# Fitting a nanobody to the helices of a winged helix-turn-helix domain

A protein surface that mixes greasy side chains with charged and polar ones poses an awkward chemical problem. A binder has to cover the hydrocarbon while leaving each nearby polar group with a partner or access to water. Here that surface belongs to a winged helix-turn-helix domain-containing protein from Planctomycetota, and the binder is a nanobody.

Target sequence: MATAVPTSCVTHIGDTAGIVWQILSKSGPMSMAMLVKVVGEPRDSVMQALGWLAREDKICIDEEGRRRTVSLKRP

Starting nanobody: QVQLVESGGGLVQSGDSLRLSCTASGRISDLNIVGWYRQAPGKRRELVADIITRNFINYADSVKGRFTISRDNTKDTVYLQMNSLKPEDTAVYYCNAQSLRLRRDYWGKGTQVTVSS

Co-folded model of the target and the binder:
Amino acid sequence: MATAVPTSCVTHIGDTAGIVWQILSKSGPMSMAMLVKVVGEPRDSVMQALGWLAREDKICIDEEGRRRTVSLKRP
Amino acid sequence: QVQLVESGGGLVQSGDSLRLSCTASGRISDLNIVGWYRQAPGKRRELVADIITRNFINYADSVKGRFTISRDNTKDTVYLQMNSLKPEDTAVYYCNAQSLRLRRDYWGKGTQVTVSS
Repeated sequence: MATAVPTSCVTHIGDTAGIVWQILSKSGPMSMAMLVKVVGEPRDSVMQALGWLAREDKICIDEEGRRRTVSLKRP
Repeated sequence: QVQLVESGGGLVQSGDSLRLSCTASGRISDLNIVGWYRQAPGKRRELVADIITRNFINYADSVKGRFTISRDNTKDTVYLQMNSLKPEDTAVYYCNAQSLRLRRDYWGKGTQVTVSS
């Protein structure tokens, strides 16, 4: 085992989820396309972070046609 | 561990410019979110600007168009360029940086900016 633990998927996904949460808390609702742009990580990483936040019941993803809008749930 | 040191504050006249610098003791690229806050006497500390990602930068309404935040990871430094300064900008300015991995929030000791009319 390495003396420094490689970045685990839990750690990486959690860090990206924290960034997504910070962005949404300041911007309010945002299209999924714009969210991927402003996060600046690969789309797959952002989708994993959204899954993390959804599992914690912290976001809504609203669908209208082909458009998806991500927002924070109120407590 | 990270230590943040601000510099560039001082006494200036209304309309002048100042550039604040904040140098980190560690690599600033390991810090996910960087920003500048300010606190005037008798008031709460307020956000001036932050860089959440290179594509998501926020400014307080009162400074939009006048202030610019930037970072240079090669110098482990965060900057605040302050143009068209007003007496209302008088405050102690604090550098802030956050590591999401370490769940740590770092603050500088502040630098005084005083803008006379």

All structures here are computed, and every outcome reflects how a structure prediction model rates the interface, with nothing measured. Numbering runs sequentially along each chain, without an antibody scheme. Mutations are always in the binder, and each design is built on and compared with the best so far, called the reference.

## 1. What do Asp50Asn, Thr53Ser and Arg101Ser do?

In the starting binder, Asp50 forms a salt bridge with the target's Lys26. Thr53 hydrogen-bonds to the backbone of target Val38 and rests against Val39, while Arg101 hydrogen-bonds to target Thr7.

The design is predicted to bind worse. Ser53 keeps both contacts and Ser101 makes a backbone hydrogen bond with target Asp15, but neutral Asn50 finds no steady partner. The lost salt bridge is the likeliest cost.

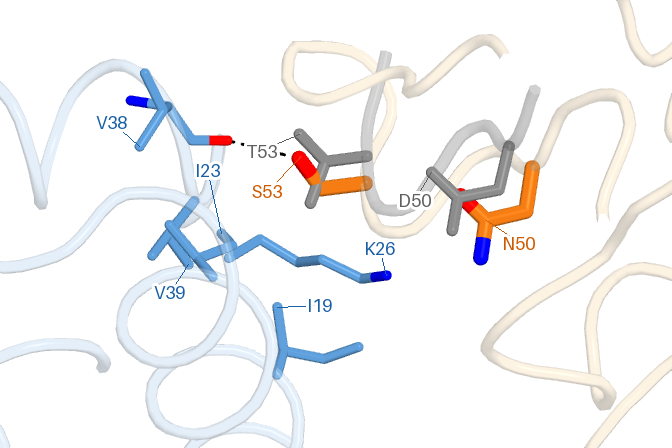
Thr53Ser and Asp50Asn near target Lys26, Val38 and Val39, with old side chains gray, new ones orange and target residues blue. Only one of the repeated predictions is pictured each time, with dashes for its possible hydrogen bonds; the text counts only contacts that most of the models share.

## 2. How do Arg54Tyr, Asn55Gly and Arg101Met fare?

Arg54 only grazes target Gly40. Asn55 hydrogen-bonds to the target's Lys37 backbone and touches Val38, and Arg101 reaches Thr7.

This variant is far inferior by the score, and the model cannot place it with confidence. Two hydrogen-bonding side chains disappear, and glycine may also loosen CDR2, the second binding loop.

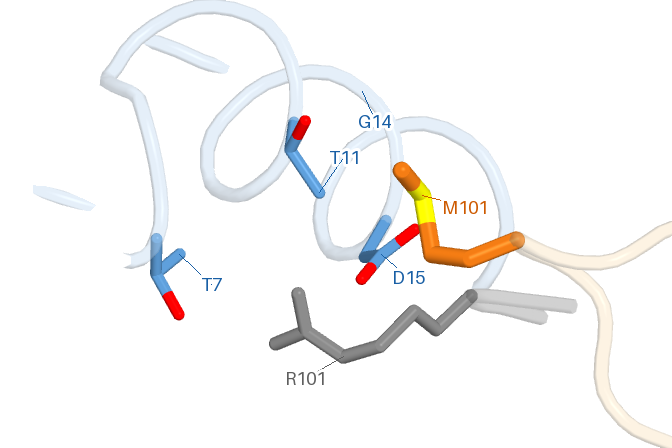
Arg101Met overlaid on the reference pose, near target Thr7, Thr11 and Asp15.

## 3. What follows from Ile52Leu and Leu100Gln?

Ile52 lies against the target's Ile19, Gln22 and Lys26, and Leu100 against its Asp15 and Ile19.

A weaker binder is expected. Leu52 trades Ile19 for Ile23, and Gln100 merely brushes the surface. Both mutations uncover the target's greasy Ile19, which may explain the decline.

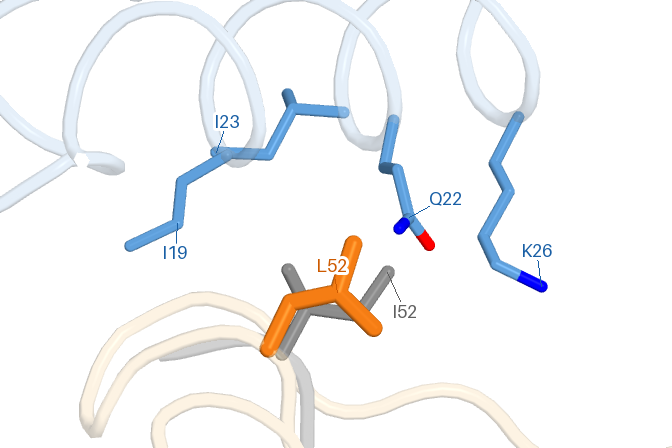
Ile52Leu beside target Ile19, Gln22, Ile23 and Lys26.

## 4. What about Ile52Phe and Leu100His?

Rings now replace the same two aliphatic side chains, both of which touch target Ile19.

The design is predicted to bind much worse, and no reliable pose emerges. Phenylalanine may crowd the helix at position 52, though the histidine could also be responsible.

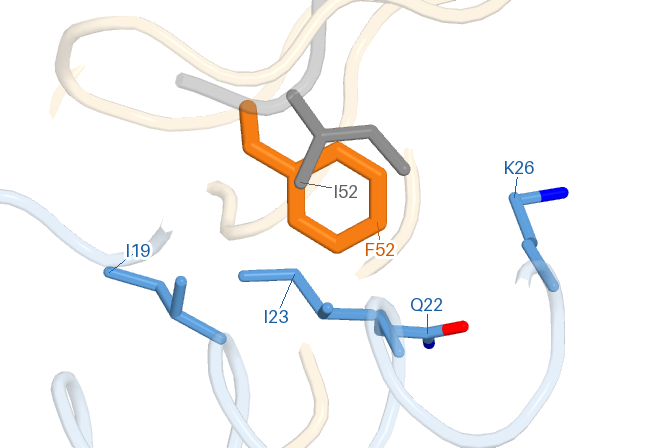
Ile52Phe among target Ile19, Gln22, Ile23 and Lys26.

## 5. Where do Phe56Ser and Gln98Ile lead?

Phe56 spreads across the target's Ile23, Lys26, Ser27 and Val38. Gln98 has only a glancing contact with its Gln22.

The result is expected to be a far weaker binder, with an uncertain placement. Serine cannot cover the area that a phenyl ring does, making it the stronger suspect.

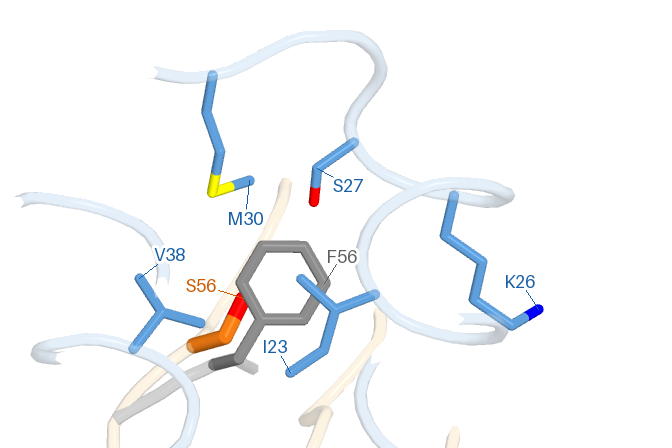
Phe56Ser facing target Ile23, Lys26, Ser27 and Val38.

## 6. How does the interface take Arg54Lys and Phe56Trp?

Lysine keeps the charge of Arg54, at the fringe near target Gly40. Tryptophan enlarges the ring that sits on target Ile23 and Val38.

By the score, this pair is greatly inferior, again without a trustworthy pose. The space at position 56 may be too tight for an indole, although the lysine's effect cannot be separated out.

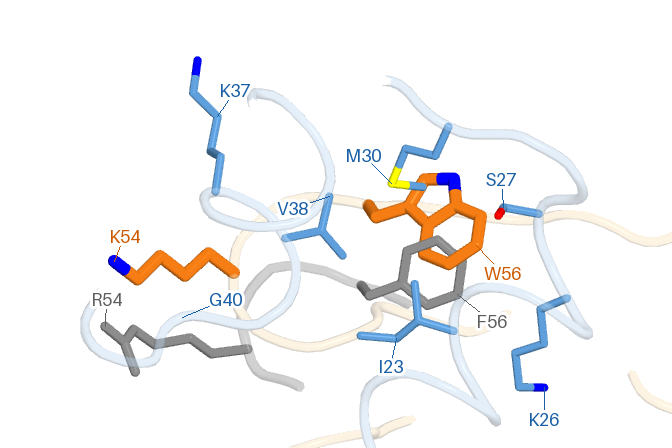
Phe56Trp and Arg54Lys near target Ile23, Lys26, Val38 and Gly40.

## 7. What happens with Ile52Leu, Phe56Asn and Leu100Ile?

The three original residues together cover much of the target's hydrophobic patch, including Ile19, Ile23 and Val38.

Predicted binding is much worse, and the model settles on no convincing complex. A small amide probably substitutes poorly for Phe56, and the two isomer swaps may disturb the fit further.

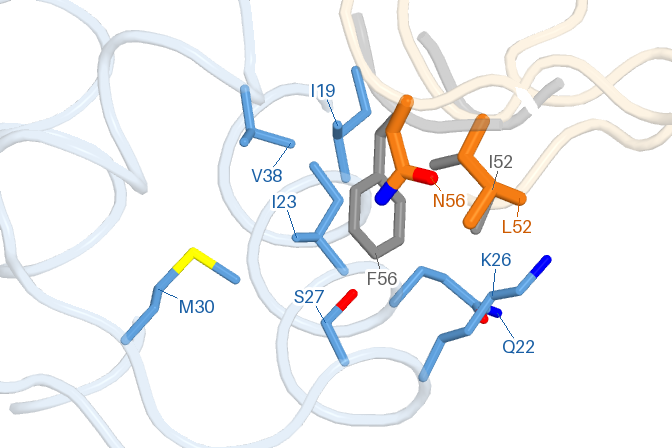
Phe56Asn and Ile52Leu over target Ile19, Ile23, Lys26 and Val38.

## 8. What comes of Arg54Lys, Asn55Arg and Arg101Met?

These mutations revisit the light touch on target Gly40 and the hydrogen bonds to the target's Lys37 backbone and Thr7.

The variant is expected to bind far more weakly and has no dependable pose. Arg55 would bring a positive charge near target Lys37, but there are no contacts to confirm any repulsion.

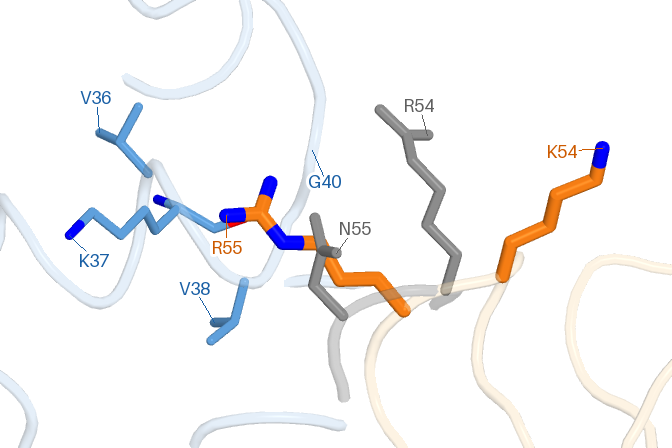
Asn55Arg and Arg54Lys overlaid on the reference pose, beside target Lys37, Val38 and Gly40.

## 9. What is the effect of Ile33Glu and Leu100Phe?

Ile33 leans on the target's Ile19 and Gln22, while Leu100 touches its Asp15 and Ile19.

The design is inferior by the score. The pose shifts, taking Phe100 to target Ala17, Gly18, Trp21, Leu53 and Lys58, and Glu33 forms a salt bridge with target Lys26. The loss of hydrophobic Ile33 may outweigh these gains, and the binder's Asp30 also ends up near the like-charged target Asp15.

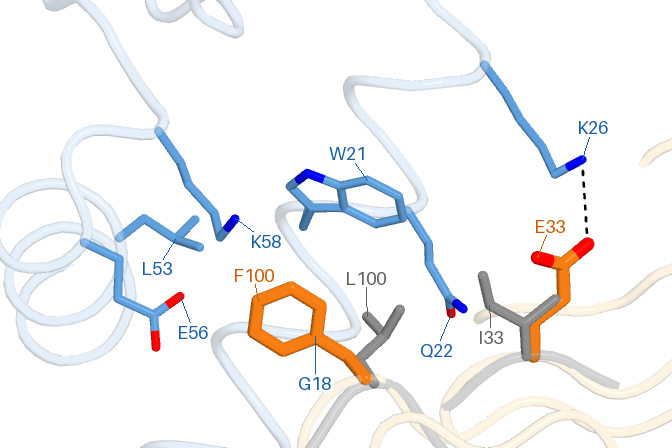
Leu100Phe and Ile33Glu near target Trp21, Lys26 and Leu53, with the old binder laid onto the new pose.

## 10. How do Phe56Tyr, Asn58Met and Arg101Gln compare?

Tyrosine adds a hydroxyl to the ring covering target Ile23, Lys26, Ser27 and Val38. Asn58 scarcely reaches target Lys26, and Arg101 bonds to Thr7.

This design is predicted to bind far worse. Met58 settles against Lys26, but Tyr56 retains only Ile23 and Val38, and Gln101 has no lasting contact. Even a hydroxyl may upset the fit at position 56.

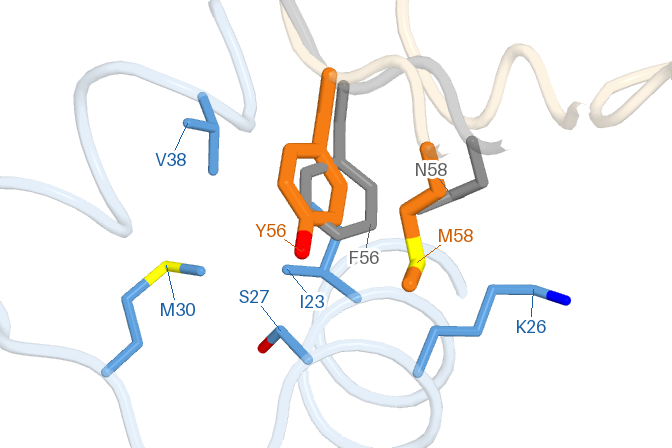
Phe56Tyr and Asn58Met around target Ile23, Lys26, Ser27 and Val38.

## 11. What do Ile33Leu and Asp50Thr change?

Ile33 contacts target Ile19 and Gln22, and Asp50 pairs with target Lys26.

The expected result is a much weaker binder. Leu33 only skims the target, Thr50 has no stable partner, and the binder's Leu100 slips off Ile19. Losing hydrophobic cover and the salt bridge together probably compounds the damage.

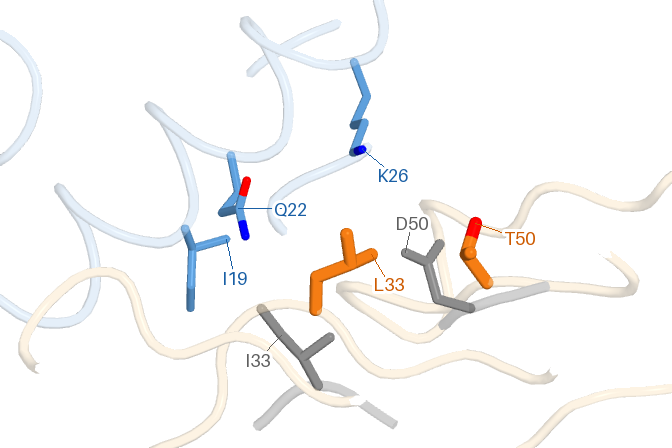
Ile33Leu and Asp50Thr near target Ile19, Gln22 and Lys26.

## 12. How do Asp50Glu and Arg101Gly turn out?

The acid paired with target Lys26 grows by one carbon, and the side chain bonded to target Thr7 is removed.

The design is about level by the score, so the reference stays. Glu50 preserves the salt bridge, and Gly101 makes a backbone hydrogen bond with target Asp15. Charge seems to matter more than length at position 50, and the Thr7 bond looks dispensable.

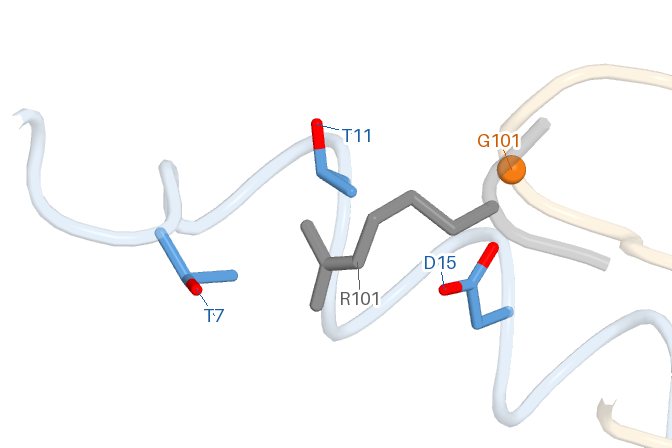
Arg101Gly beside target Thr7, Thr11 and Asp15.

## 13. What results from Ile33Asn, Asp50Gln and Arg54Thr?

Neutral polar residues replace the isoleucine on target Ile19 and Gln22, the acid on Lys26 and the arginine near Gly40.

Binding is predicted to be far worse, with no credible pose. Glutamine resembles the tolerated glutamate but lacks its charge, a plausible cost alongside the missing isoleucine.

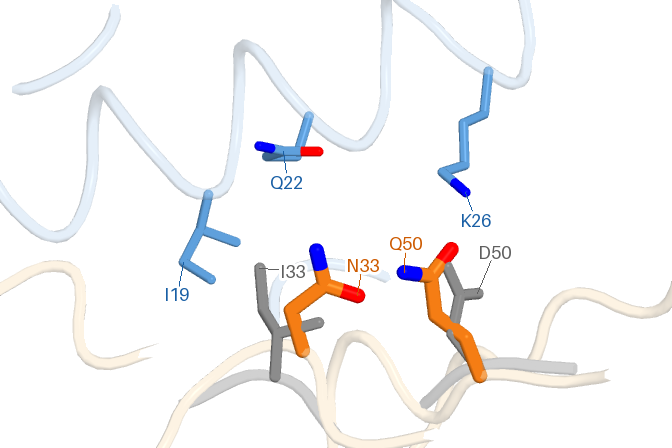
Ile33Asn and Asp50Gln overlaid on the reference pose, near target Ile19, Gln22 and Lys26.

## 14. Where do Asn55Asp and Leu100Trp take the design?

Asn55 bonds to the target's Lys37 backbone and touches Val38. Leu100 sits on target Asp15 and Ile19.

This design is predicted to bind better, and both mutations enter the new reference. The pose shifts, and Trp100 meets target Ala17, Gly18, Trp21, Trp52 and Leu53. Asp55 keeps only the Val38 contact, so the broad indole filling this hydrophobic patch is the likelier source of the gain. As in design 9, the binder's Asp30 now lies near target Asp15.

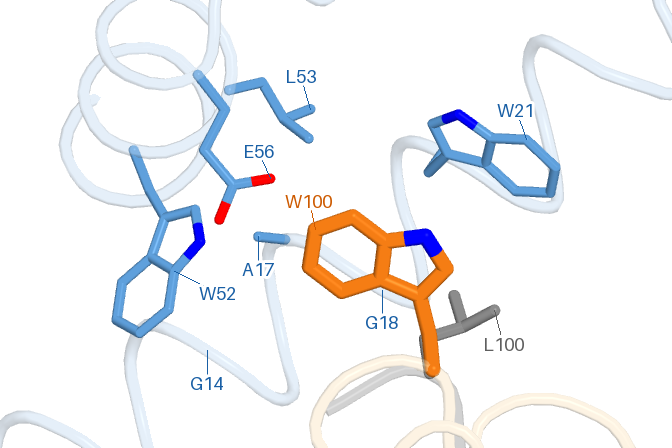
Leu100Trp near target Gly18, Trp21, Trp52 and Leu53, with the old binder laid onto the new pose.

## 15. How do Asp30His and Phe56Leu play out?

In the reference, Asp30 faces the negative charge of target Asp15, and Phe56 covers target Ile23, Lys26 and Ser27.

The variant is far inferior by the score. His30 removes the like charge but gains no steady contact. Leu56 holds only Ile23, and binder residues 53 and 55 let go of target Val38, suggesting that the phenyl ring helps seat the whole loop.

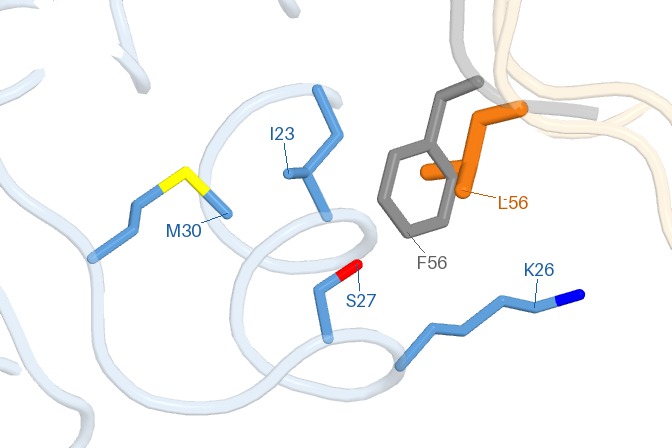
Phe56Leu next to target Ile23, Lys26 and Ser27.

## 16. What do Ile52Leu, Thr53Gln and Trp100Val bring?

Ile52 spans the target helix from Ile19 to Lys26, Thr53 bonds to the target's Val38 backbone, and Trp100 fills the patch around target Trp21.

A far weaker binder is expected, and its position is unresolved. Valine is presumably too small to replace the indole, while glutamine may be too long for the backbone bond.

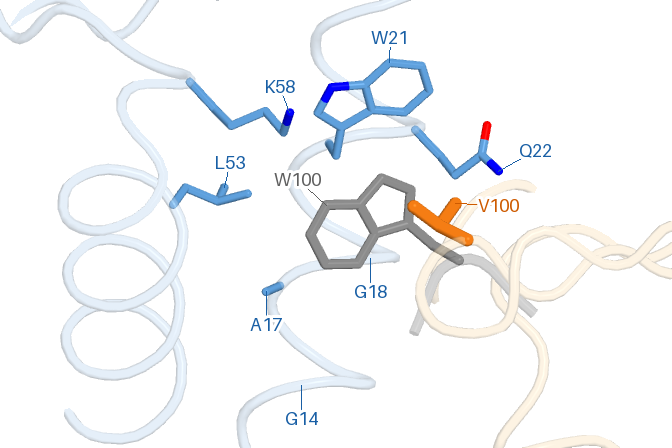
Trp100Val overlaid on the reference pose, near target Gly18, Trp21 and Leu53.

## 17. What is the outcome of Asp30Ser and Asp55Phe?

Two acids are replaced, one close to target Asp15 and the other resting on target Val38.

The design is superior by the score and becomes the reference, carrying both mutations forward. Ser30 turns a likely repulsion into a hydrogen bond with Asp15, and Phe55 covers Val38 and Gly40. Each seems better matched to its surroundings, though their shares of the gain are unknown.

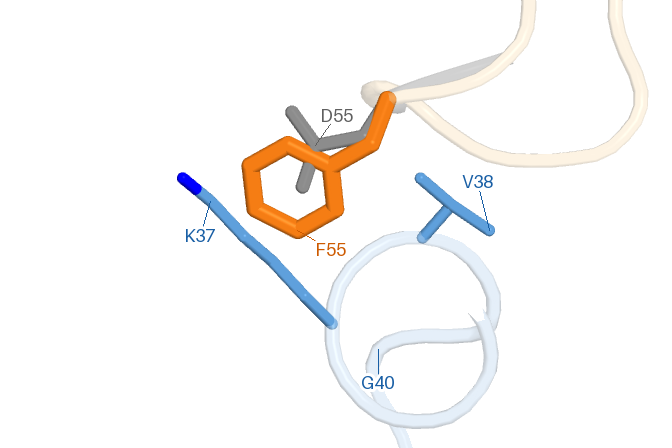
Asp55Phe beside target Lys37, Val38 and Gly40.

## 18. What happens with Asn32Thr, Asn58Thr and Gln98Phe?

Asn32 hydrogen-bonds to the target's Asp15 backbone and touches Gly18 and Ile19. Asn58 and Gln98 just brush target Lys26 and Gln22, respectively.

This is expected to be a stronger binder, and all three mutations are kept. Thr32 gives up the backbone bond but lies against Gly18, Ile19 and Gln22, while Thr58 hydrogen-bonds to Lys26. The threonines offer the likelier explanation, since Phe98 still hardly meets the target.

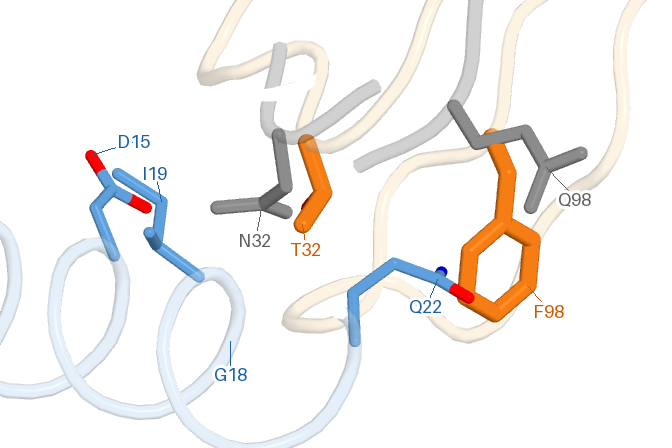
Asn32Thr and Gln98Phe near target Asp15, Gly18, Ile19 and Gln22.

## What this target wants

Design 18 is the best overall, with a confidently modelled interface and far better predicted binding than the start. It carries Asp30Ser, Asn32Thr, Asn55Phe, Asn58Thr, Gln98Phe and Leu100Trp.

Final nanobody: QVQLVESGGGLVQSGDSLRLSCTASGRISSLTIVGWYRQAPGKRRELVADIITRFFITYADSVKGRFTISRDNTKDTVYLQMNSLKPEDTAVYYCNAFSWRLRRDYWGKGTQVTVSS

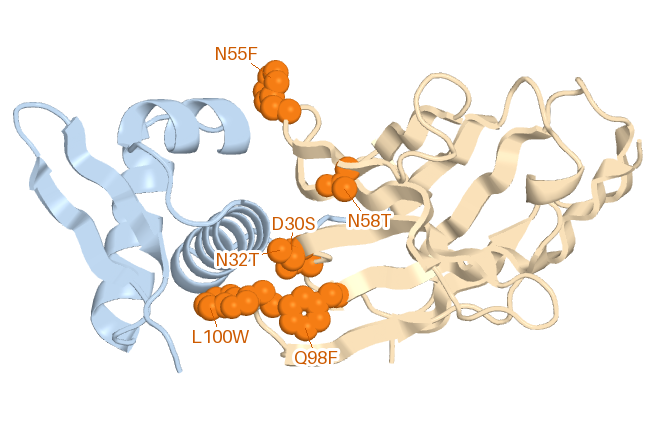
The final complex, with the target pale blue, the binder pale orange and side chains that differ from the start as orange spheres.

The predictions favor a closely fitted hydrophobic center: Phe56 over target Ile23 and Val38, Ile52 on target Ile19 and Ile23, and Ile33 against target Gln22. On either side, they favor large rings, with Trp100 by target Trp21 and Leu53, and Phe55 on target Val38 and Gly40.

The target's polar groups are best served by an acid at binder position 50 for Lys26, and by small hydroxyl side chains at 30, 53 and 58 for Asp15, the Val38 backbone and Lys26. Compact Thr32 suits the helix at target Gly18. In the final model, the binder's Arg101 and Arg103 also form salt bridges with target Asp15 and Glu56.

Because mutations always come in groups, single-position lessons remain inferences. Still, the predictions argue against neutralizing position 50, shrinking Trp100 or leaving an acid beside target Asp15. They also discourage replacing Ile33, Ile52, Phe56 or Arg54: every design that does so scores worse, although the sparse contacts of Arg54 do not explain why it should matter.